# Mutating a nanobody against an RHS repeat protein

The site on this RHS repeat domain-containing protein from Oceanospirillum beijerinckii posed a mixed chemical problem. Its strands carried aromatic and aliphatic side chains interspersed with charges, so a nanobody had to cover greasy surface without burying polar groups unpaired.

Target: MQVQTNQQLPVSFRYDAQGRISQRITHLEDSEKPNIRTWYYDDNGEQPVRIQWEDGTSSQFEYDVEGNLVSTVNPAGHSERYQYGAFDKLIQSTDPLGASTFYFYNKEGEFSGVANS

Starting nanobody: QVQLVESGGGLVQAGGSLRLSCAASRRLSSIGSMAWFRQAPGKEREFVAKINLVTEFPTYGDSVKGRFTISRDKGKNTVYLQMDSLKPEDTAVYYCAASLQGNARTGESYFAYWGQGTQVTVSS

Here is the predicted structure of the unmutated complex.
Amino acid sequence: MQVQTNQQLPVSFRYDAQGRISQRITHLEDSEKPNIRTWYYDDNGEQPVRIQWEDGTSSQFEYDVEGNLVSTVNPAGHSERYQYGAFDKLIQSTDPLGASTFYFYNKEGEFSGVANS
Amino acid sequence: QVQLVESGGGLVQAGGSLRLSCAASRRLSSIGSMAWFRQAPGKEREFVAKINLVTEFPTYGDSVKGRFTISRDKGKNTVYLQMDSLKPEDTAVYYCAASLQGNARTGESYFAYWGQGTQVTVSS
């Protein structure tokens, strides 16, 4: 006899003392160990500076003074960088090999196109 | 340019669950965010949930914390809103929205792309 138990995965969140989400815990019906994703913050930060993924690997993040993401380092150690223009809109991303993608907007502020270097 | 298409809305009894999906017509960018907003009759549109597409960090409105879960499919341009323990107060048109900004802001003005909405009705 087969029992169907995959209707909804239980998910819970934990919060740090400042009310920021610190963990996402997924309880799998057939597993004693839950999957856990953890977000780490600077003391005054609203956005995570490091994430430990469910598989134990990590990613790191940096932000500008406006709170925009300007740098990522993935679990393999590869970094990507981002630049912003008016109204905090993304205007350029640069991959780990130094290749850039440029993002353009019309006068209404709507995304209008991309170009590669 | 970018079209967002919501699906999964419908009628459900109080205490029940629904899962909404939002598909983007193309990949936005490596750092964008996708969000859900909702508007009940006679009320202003309110923020429901947001997920950063790089960090997968979720942000939730106070009225849905603990009951709703936003997630994404890493291989697709699709975001999901799992809605559990639904209440009649959750009845609204739910809108998917997207931004190229990588910050934590949740105001409507930070989202450039909007879907047409999907109706969710929770009966008692």
């Amino acid at each position: 006899m087969q029992v169907q138990t995959n209707q909804q995965l239980p998910v819970s969140f934990r919060y740090d003392a400042q009310g920021r989400i610190s963990q996402r815990i997924t309880h799998l019906e057939d597993s004693e160990k839950p999957n856990i994703r953890t977000w780490y913050y600077d003391d005054n930060g609203e956005q995570p500076v490091r994430i430990q993924w469910e598989d134990g690997t990590s990613s790191q993040f940096e932000y500008d003074v406006e709170g925009n993401l300007v740098s990522t380092v993935n679990p393999a150690g590869h970094s990507e960088r981002y630049q912003y223009g008016a109204f905090d809109k993304l205007i350029q991303s640069t991959d780990p090999l130094g290749a850039s993608t440029f993002y353009f907007y019309n006068k209404e502020g709507e995304f209008s196109g991309v170009a590669n270097s | 340019q970018v079209q967002l298409v919501e699906s999964g809305g419908g009628l459900v009894q109080a205490g029940g669950s629904l899962r909404l999906s939002c598909a983007a017509s193309r990949r936005l960018s490596s750092i964008g965010s996708m969000a859900w907003f909702r508007q009940a009759p006679g009320k202003e549109r309110e923020f429901v949930a947001k997920i950063n597409l790089v960090t997968e960090f979720p942000t939730y409105g106070d009225s849905v914390k603990g009951r709703f879960t936003i997630s994404r499919d890493k291989g697709k341009n699709t975001v999901y809103l799992q809605m559990d323990s639904l209440k009649p107060e959750d009845t609204a048109v739910y809108y998917c929205a997207a931004s190229l900004q990588g910050n934590a802001r949740t105001g409507e003005s930070y989202f450039a792309y909007w879907g047409q909405g999907t109706q969710v009705t929770v009966s008692s």

Both chains are numbered sequentially, without an antibody numbering scheme. All structures and binding changes were computed, and none was checked by experiment. Mutations were always in the binder, and each design was compared with the reference, the best design up to that point.

## Design 1: T55R, L100G and G102L

This combination was a predicted loss for binding. No reliable pose emerged. Binder Thr55 had rested against target Ile51 and Phe61, and binder Leu100 against target Tyr105 and Phe111, so two hydrophobic contacts were at risk.

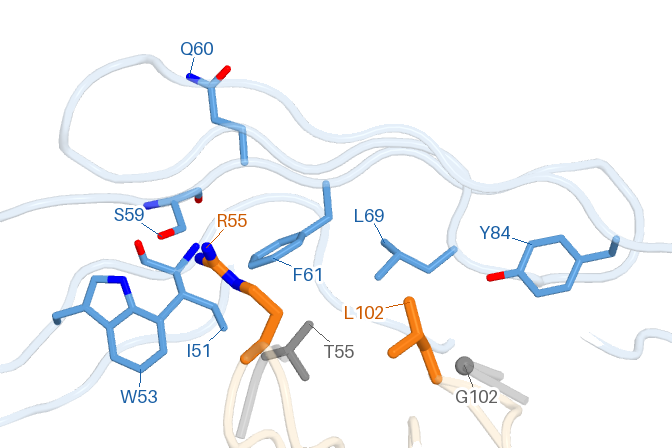
T55R and G102L overlaid on the earlier pose near target Ile51, Phe61 and Leu69, with old side chains gray, new ones orange and target residues blue. Here and below, any dashes link polar atoms that lie close in one sampled model; some don't hold up in repeat predictions, and the text doesn't count them.

## Design 2: I31P, T55L and P58N

With these mutations, the binder was expected to be a looser partner. Again the pose was uncertain, leaving the cause unresolved. Binder Ile31 had covered target Leu69, Tyr82 and Leu90, and binder Pro58 had met target Trp39.

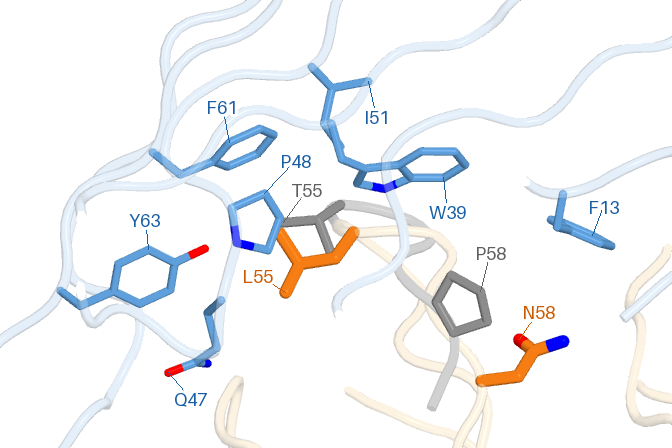
T55L and P58N near target Trp39, Ile51 and Phe61.

## Design 3: F57L

The modelled complex bearing F57L was likely tighter, and it became the reference. In CDR2, the phenylalanine had touched target Trp39, Tyr41 and Pro48. Leucine kept Trp39 and reached Ile21, while binder Thr55 gained target Pro48. The smaller hydrophobe may have let the loop settle better.

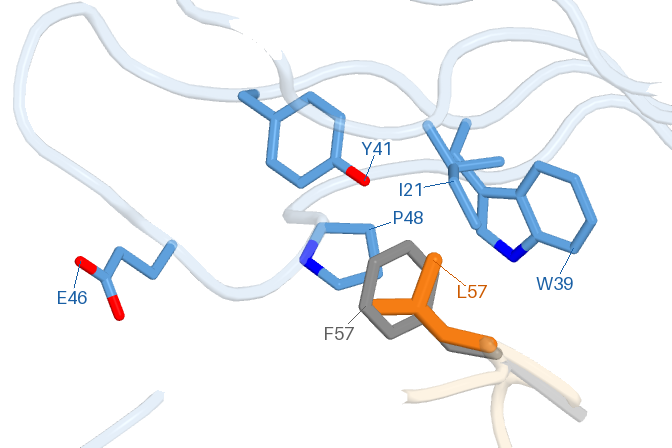
F57L among target Ile21, Trp39, Tyr41 and Pro48.

## Design 4: T55G

The computed call on T55G was strongly unfavorable. Threonine had contacted target Pro48, Ile51 and Phe61, with a backbone hydrogen bond to Trp39. Glycine lost that packing and bonded to target Arg37 instead, and the pose shifted. A side chain here probably helped hold CDR2 in register.

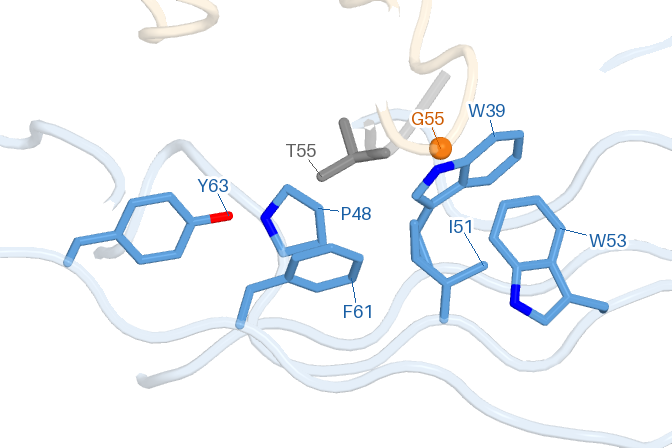
T55G near target Trp39, Pro48, Ile51 and Phe61.

## Design 5: V54A

V54A was predicted to be binding-neutral and was not kept. Valine had leaned on target Phe61 and Leu69, which alanine only grazed. That packing was apparently dispensable.

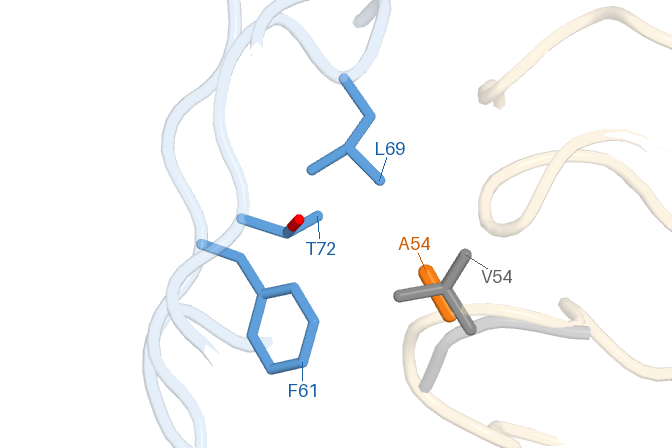
V54A beside target Phe61, Leu69 and Thr72.

## Design 6: L57S

L57S made the binder a looser partner in the prediction. Serine replaced leucine's packing against target Ile21 and Trp39 with a hydrogen bond to Trp39. One polar bond seemingly did not repay the lost hydrophobic cover.

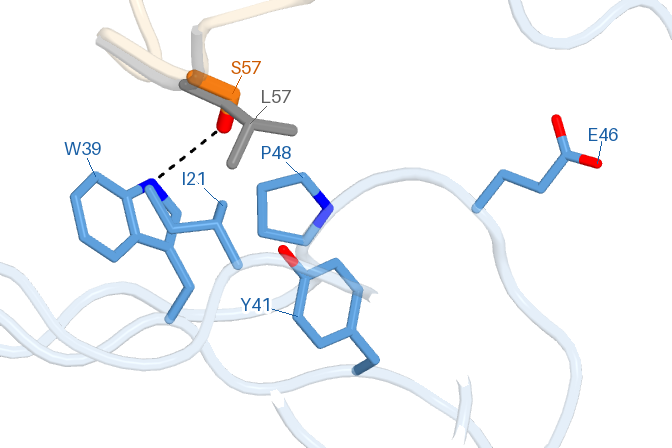
L57S near target Ile21 and Trp39.

## Design 7: G102A

The modelled G102A complex was likely looser. This CDR3 glycine had hydrogen-bonded through its backbone to target Gln47 and the Leu69 main chain. Alanine made neither bond, and binder Ile31 lost target Tyr82 and Leu90. Even a methyl group seemed to obstruct the close backbone approach.

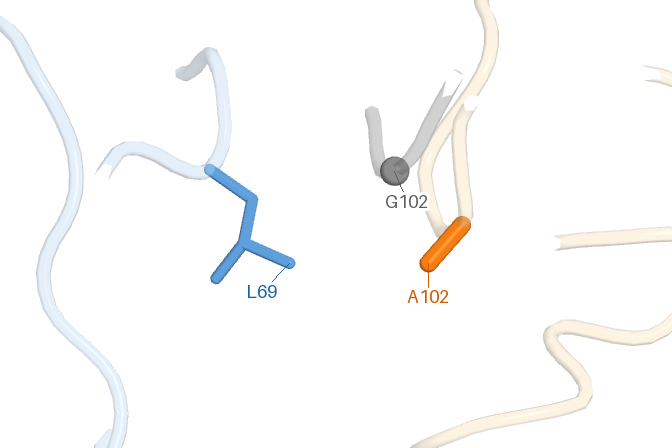
G102A beside target Leu69, with the old binder overlaid on the new pose.

## Design 8: I31L, L57I and Q101H

The computed verdict on this set was unfavorable. Binder Ile57 retained leucine's contacts, but Leu31 lost its hold on target Tyr82, Tyr84 and Leu90. Binder His101 traded glutamine's hydrogen bonds to the target backbone at Phe87 and Asp88 for contact with Lys89. Either loss could have mattered.

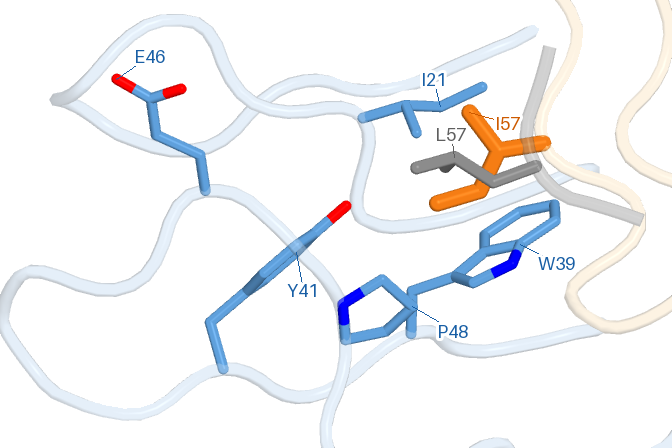
L57I near target Ile21, Trp39 and Pro48.

## Design 9: V54F, E56K and G102T

These mutations were a large predicted loss for binding. No dependable pose was found. Binder Glu56 had formed a salt bridge with target Arg37, which lysine would be expected to repel, and the added bulk at binder positions 54 and 102 may also have interfered.

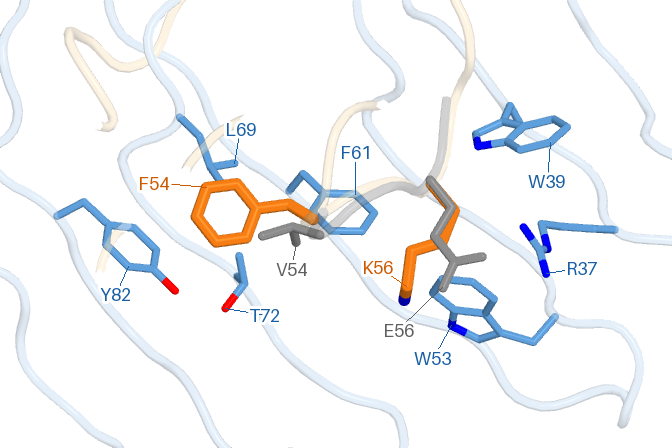
V54F and E56K overlaid on the earlier pose near target Arg37, Trp53 and Phe61.

## Design 10: I31P, T55S and A104L

This trio was expected to make the binder a tighter partner, and it became the reference. Pro31, in CDR1, sat against target Leu69, Tyr82 and Leu90. Binder Ser55 kept the Trp39 bond and Phe61 contact with the target, and binder Leu104 extended alanine's contact with target Gln47 to Glu46.

CDR3 also adjusted: binder Gly102 switched a backbone bond from target Gln47 to Tyr84, and binder Ser109 gained one to target Lys89. Binder Leu57 lost target Ile21. This comparison could not divide the credit among the mutations.

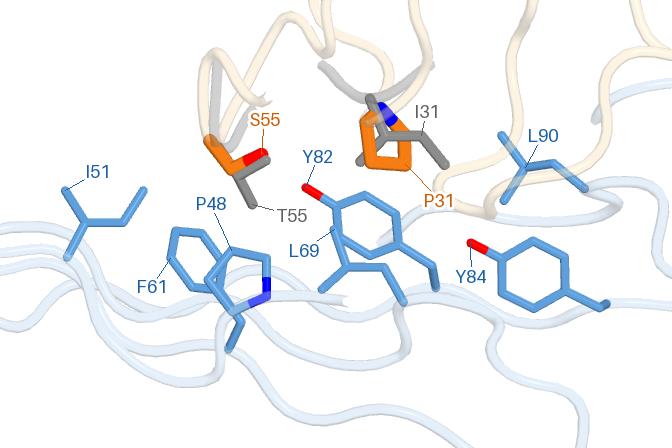
T55S and I31P near target Phe61, Leu69, Tyr82 and Leu90.

## Design 11: S109F, Y110R and Y113K

The modelled complex with these mutations was likely looser. Binder Ser109 and Tyr110 had engaged target Lys89 and the Phe87 backbone, and neither replacement held a lasting contact. Binder Lys113 only brushed target Phe111, which tyrosine had covered. Binder Gly102 also lost both backbone bonds.

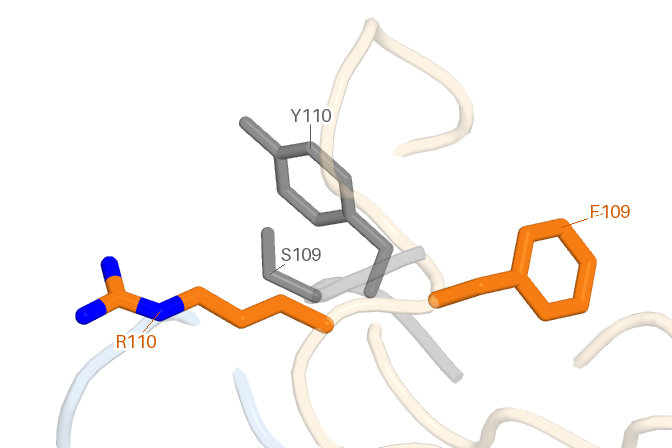
Y110R and S109F, with the old binder overlaid on the new pose and no target residue near enough to draw.

## Design 12: P31I

The computed call on this reversion was strongly unfavorable, isolating proline's value in this background. Isoleucine touched the same target residues, Leu69, Tyr82 and Leu90, so local contacts did not explain the result. However, binder Gln101 and Gly102 lost target Tyr84, suggesting that the compact, rigid proline helped CDR3 seat nearby.

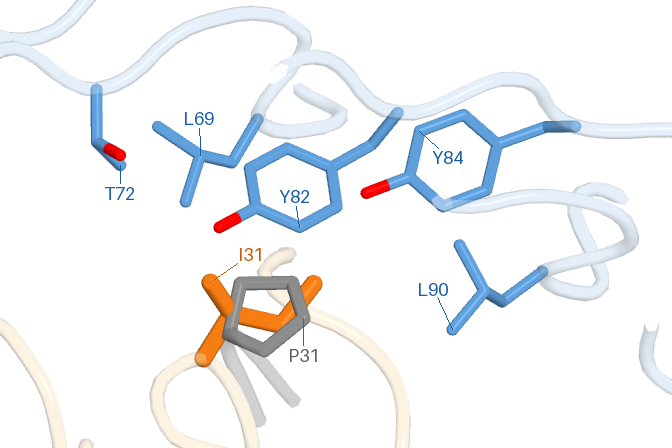
P31I among target Leu69, Tyr82, Tyr84 and Leu90.

## Design 13: S55D, L104I and S109R

Together these were a large predicted loss for binding. Binder Asp55 and Ile104 kept their predecessors' contacts, but the aspartate brought a charge against nonpolar target Pro48 and Phe61, probably at a desolvation cost. Binder Arg109 lost serine's backbone bond to target Lys89.

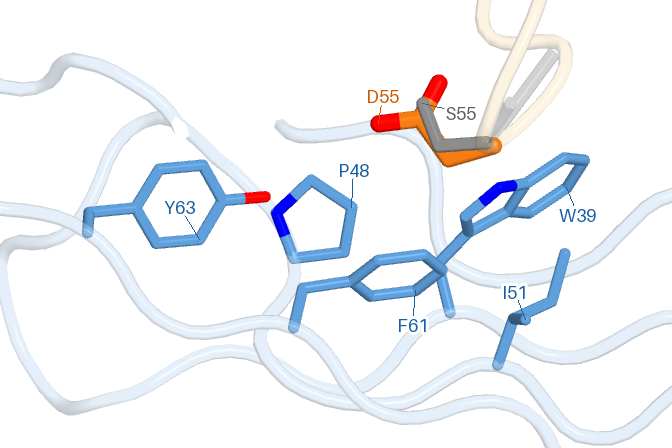
S55D near target Trp39, Pro48 and Phe61.

## Design 14: P31G, L100R and S109Y

The binder carrying these was expected to be a much looser partner. Its Gly31 hardly reached the hydrophobic patch that proline had covered. Its Arg100 kept target Tyr103 and Phe111 but lost Leu90, and its Tyr109 gave up the bond to target Lys89. A new salt bridge from binder Arg105 to target Glu66 evidently did not compensate.

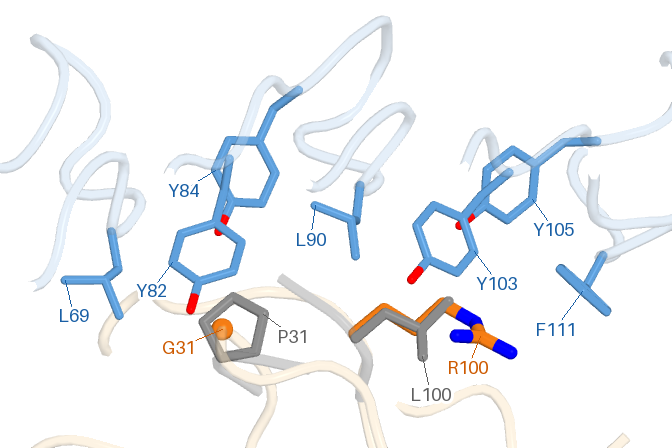
L100R and P31G near target Tyr82, Leu90, Tyr103 and Phe111.

## Design 15: S55L, P58N and Q101L

The modelled complex here was likely far looser. Binder Leu55 kept serine's contacts and added target Pro48, but binder Asn58 lost proline's contact with target Ile21. At binder position 101, leucine met target Lys89 where glutamine had met Tyr84. Neighboring CDR3 hydrogen bonds disappeared, perhaps outweighing the added packing.

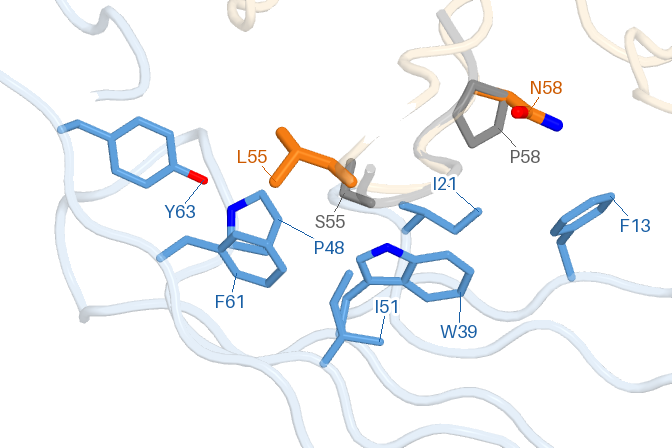
S55L and P58N near target Ile21, Trp39, Pro48 and Phe61.

## Design 16: P31M, S109D and Y110R

The computed verdict on this group was strongly unfavorable. Binder Met31 and Asp109 held no persistent contacts, giving up proline's packing and serine's backbone bond. Binder Arg110 put a positive charge near target Lys89, where tyrosine had packed, and probably added repulsion.

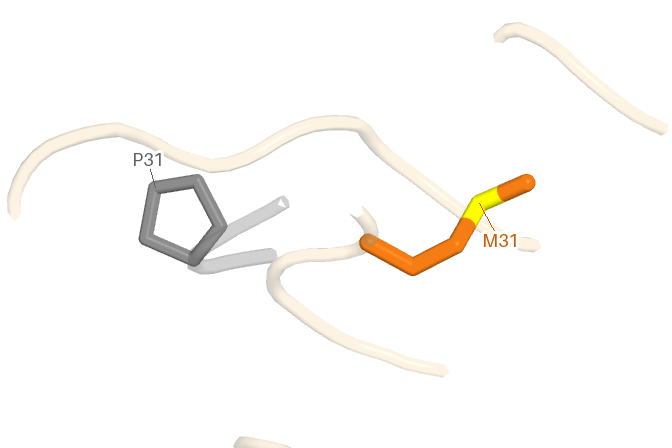
P31M, with the old binder overlaid on the new pose and no target residue near enough to draw.

## Design 17: L104I, R105L and Y110R

This set was a large predicted loss for binding. Binder Ile104 still met target Glu46 and Gln47, but Leu105 could not replace arginine's salt bridge to target Asp88. Binder Arg110 lacked tyrosine's bond to the target Phe87 backbone. Losing both plausibly unseated CDR3.

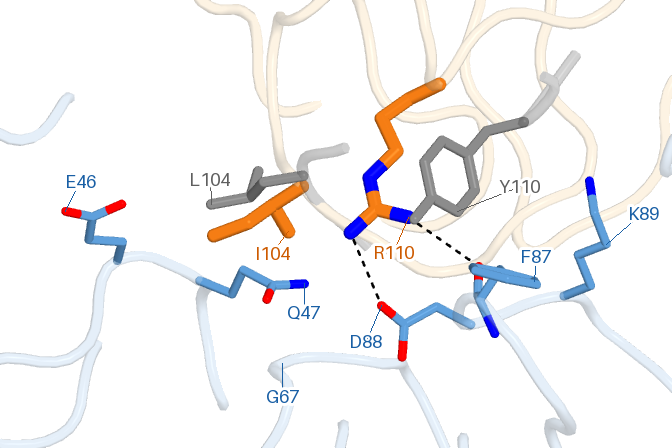
L104I and Y110R near target Glu46, Gln47, Phe87, Asp88 and Lys89.

## The final design

Design 10 was the best overall, carrying I31P, T55S, F57L and A104L. Its predicted binding was far better than that of the starting nanobody, and confidence in its modelled interface was moderate.

Final nanobody: QVQLVESGGGLVQAGGSLRLSCAASRRLSSPGSMAWFRQAPGKEREFVAKINLVSELPTYGDSVKGRFTISRDKGKNTVYLQMDSLKPEDTAVYYCAASLQGNLRTGESYFAYWGQGTQVTVSS

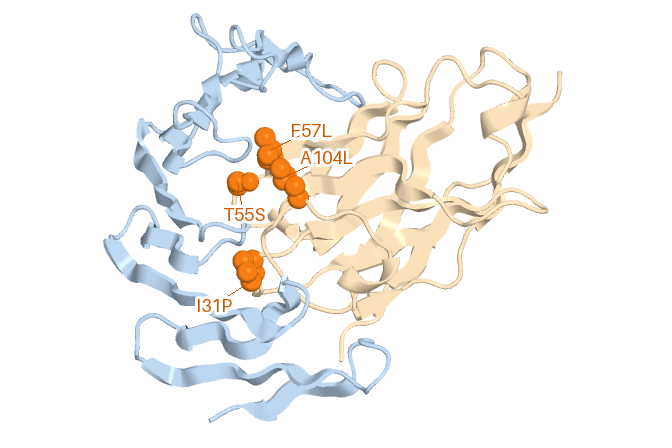
The final complex, with the target pale blue, the binder pale orange and the mutated side chains as orange spheres.

## What the predictions favored

Single mutations gave the firmest guidance. The predictions favored proline at binder position 31, over target Leu69, Tyr82 and Leu90, and glycine at 102, with its backbone bonded to target Leu69 and Tyr84. Binder position 55 did best with a small, uncharged side chain against target Phe61. Leucine beat phenylalanine and serine at 57, although it had no firm contact in the final model, and 54 tolerated alanine.

Combined mutations gave more tentative guidance. The favored binder paired Glu56 with target Arg37 and Arg105 with target Asp88. It placed Leu100 and Tyr113 against target Phe111, Gln101 against target Tyr84, and Leu104 against target Glu46 and Gln47. Its Ser109 and Tyr110 held the target loop around Phe87 and Lys89.

The predictions argued against any side chain at binder position 102, glycine at 55 and, less certainly, charges facing the nonpolar patches or positive charge near target Arg37 and Lys89. Every variant of Design 10 lost the bond between binder Gly102 and target Tyr84, so that contact looked worth preserving, whether as a cause or a sign of good fit.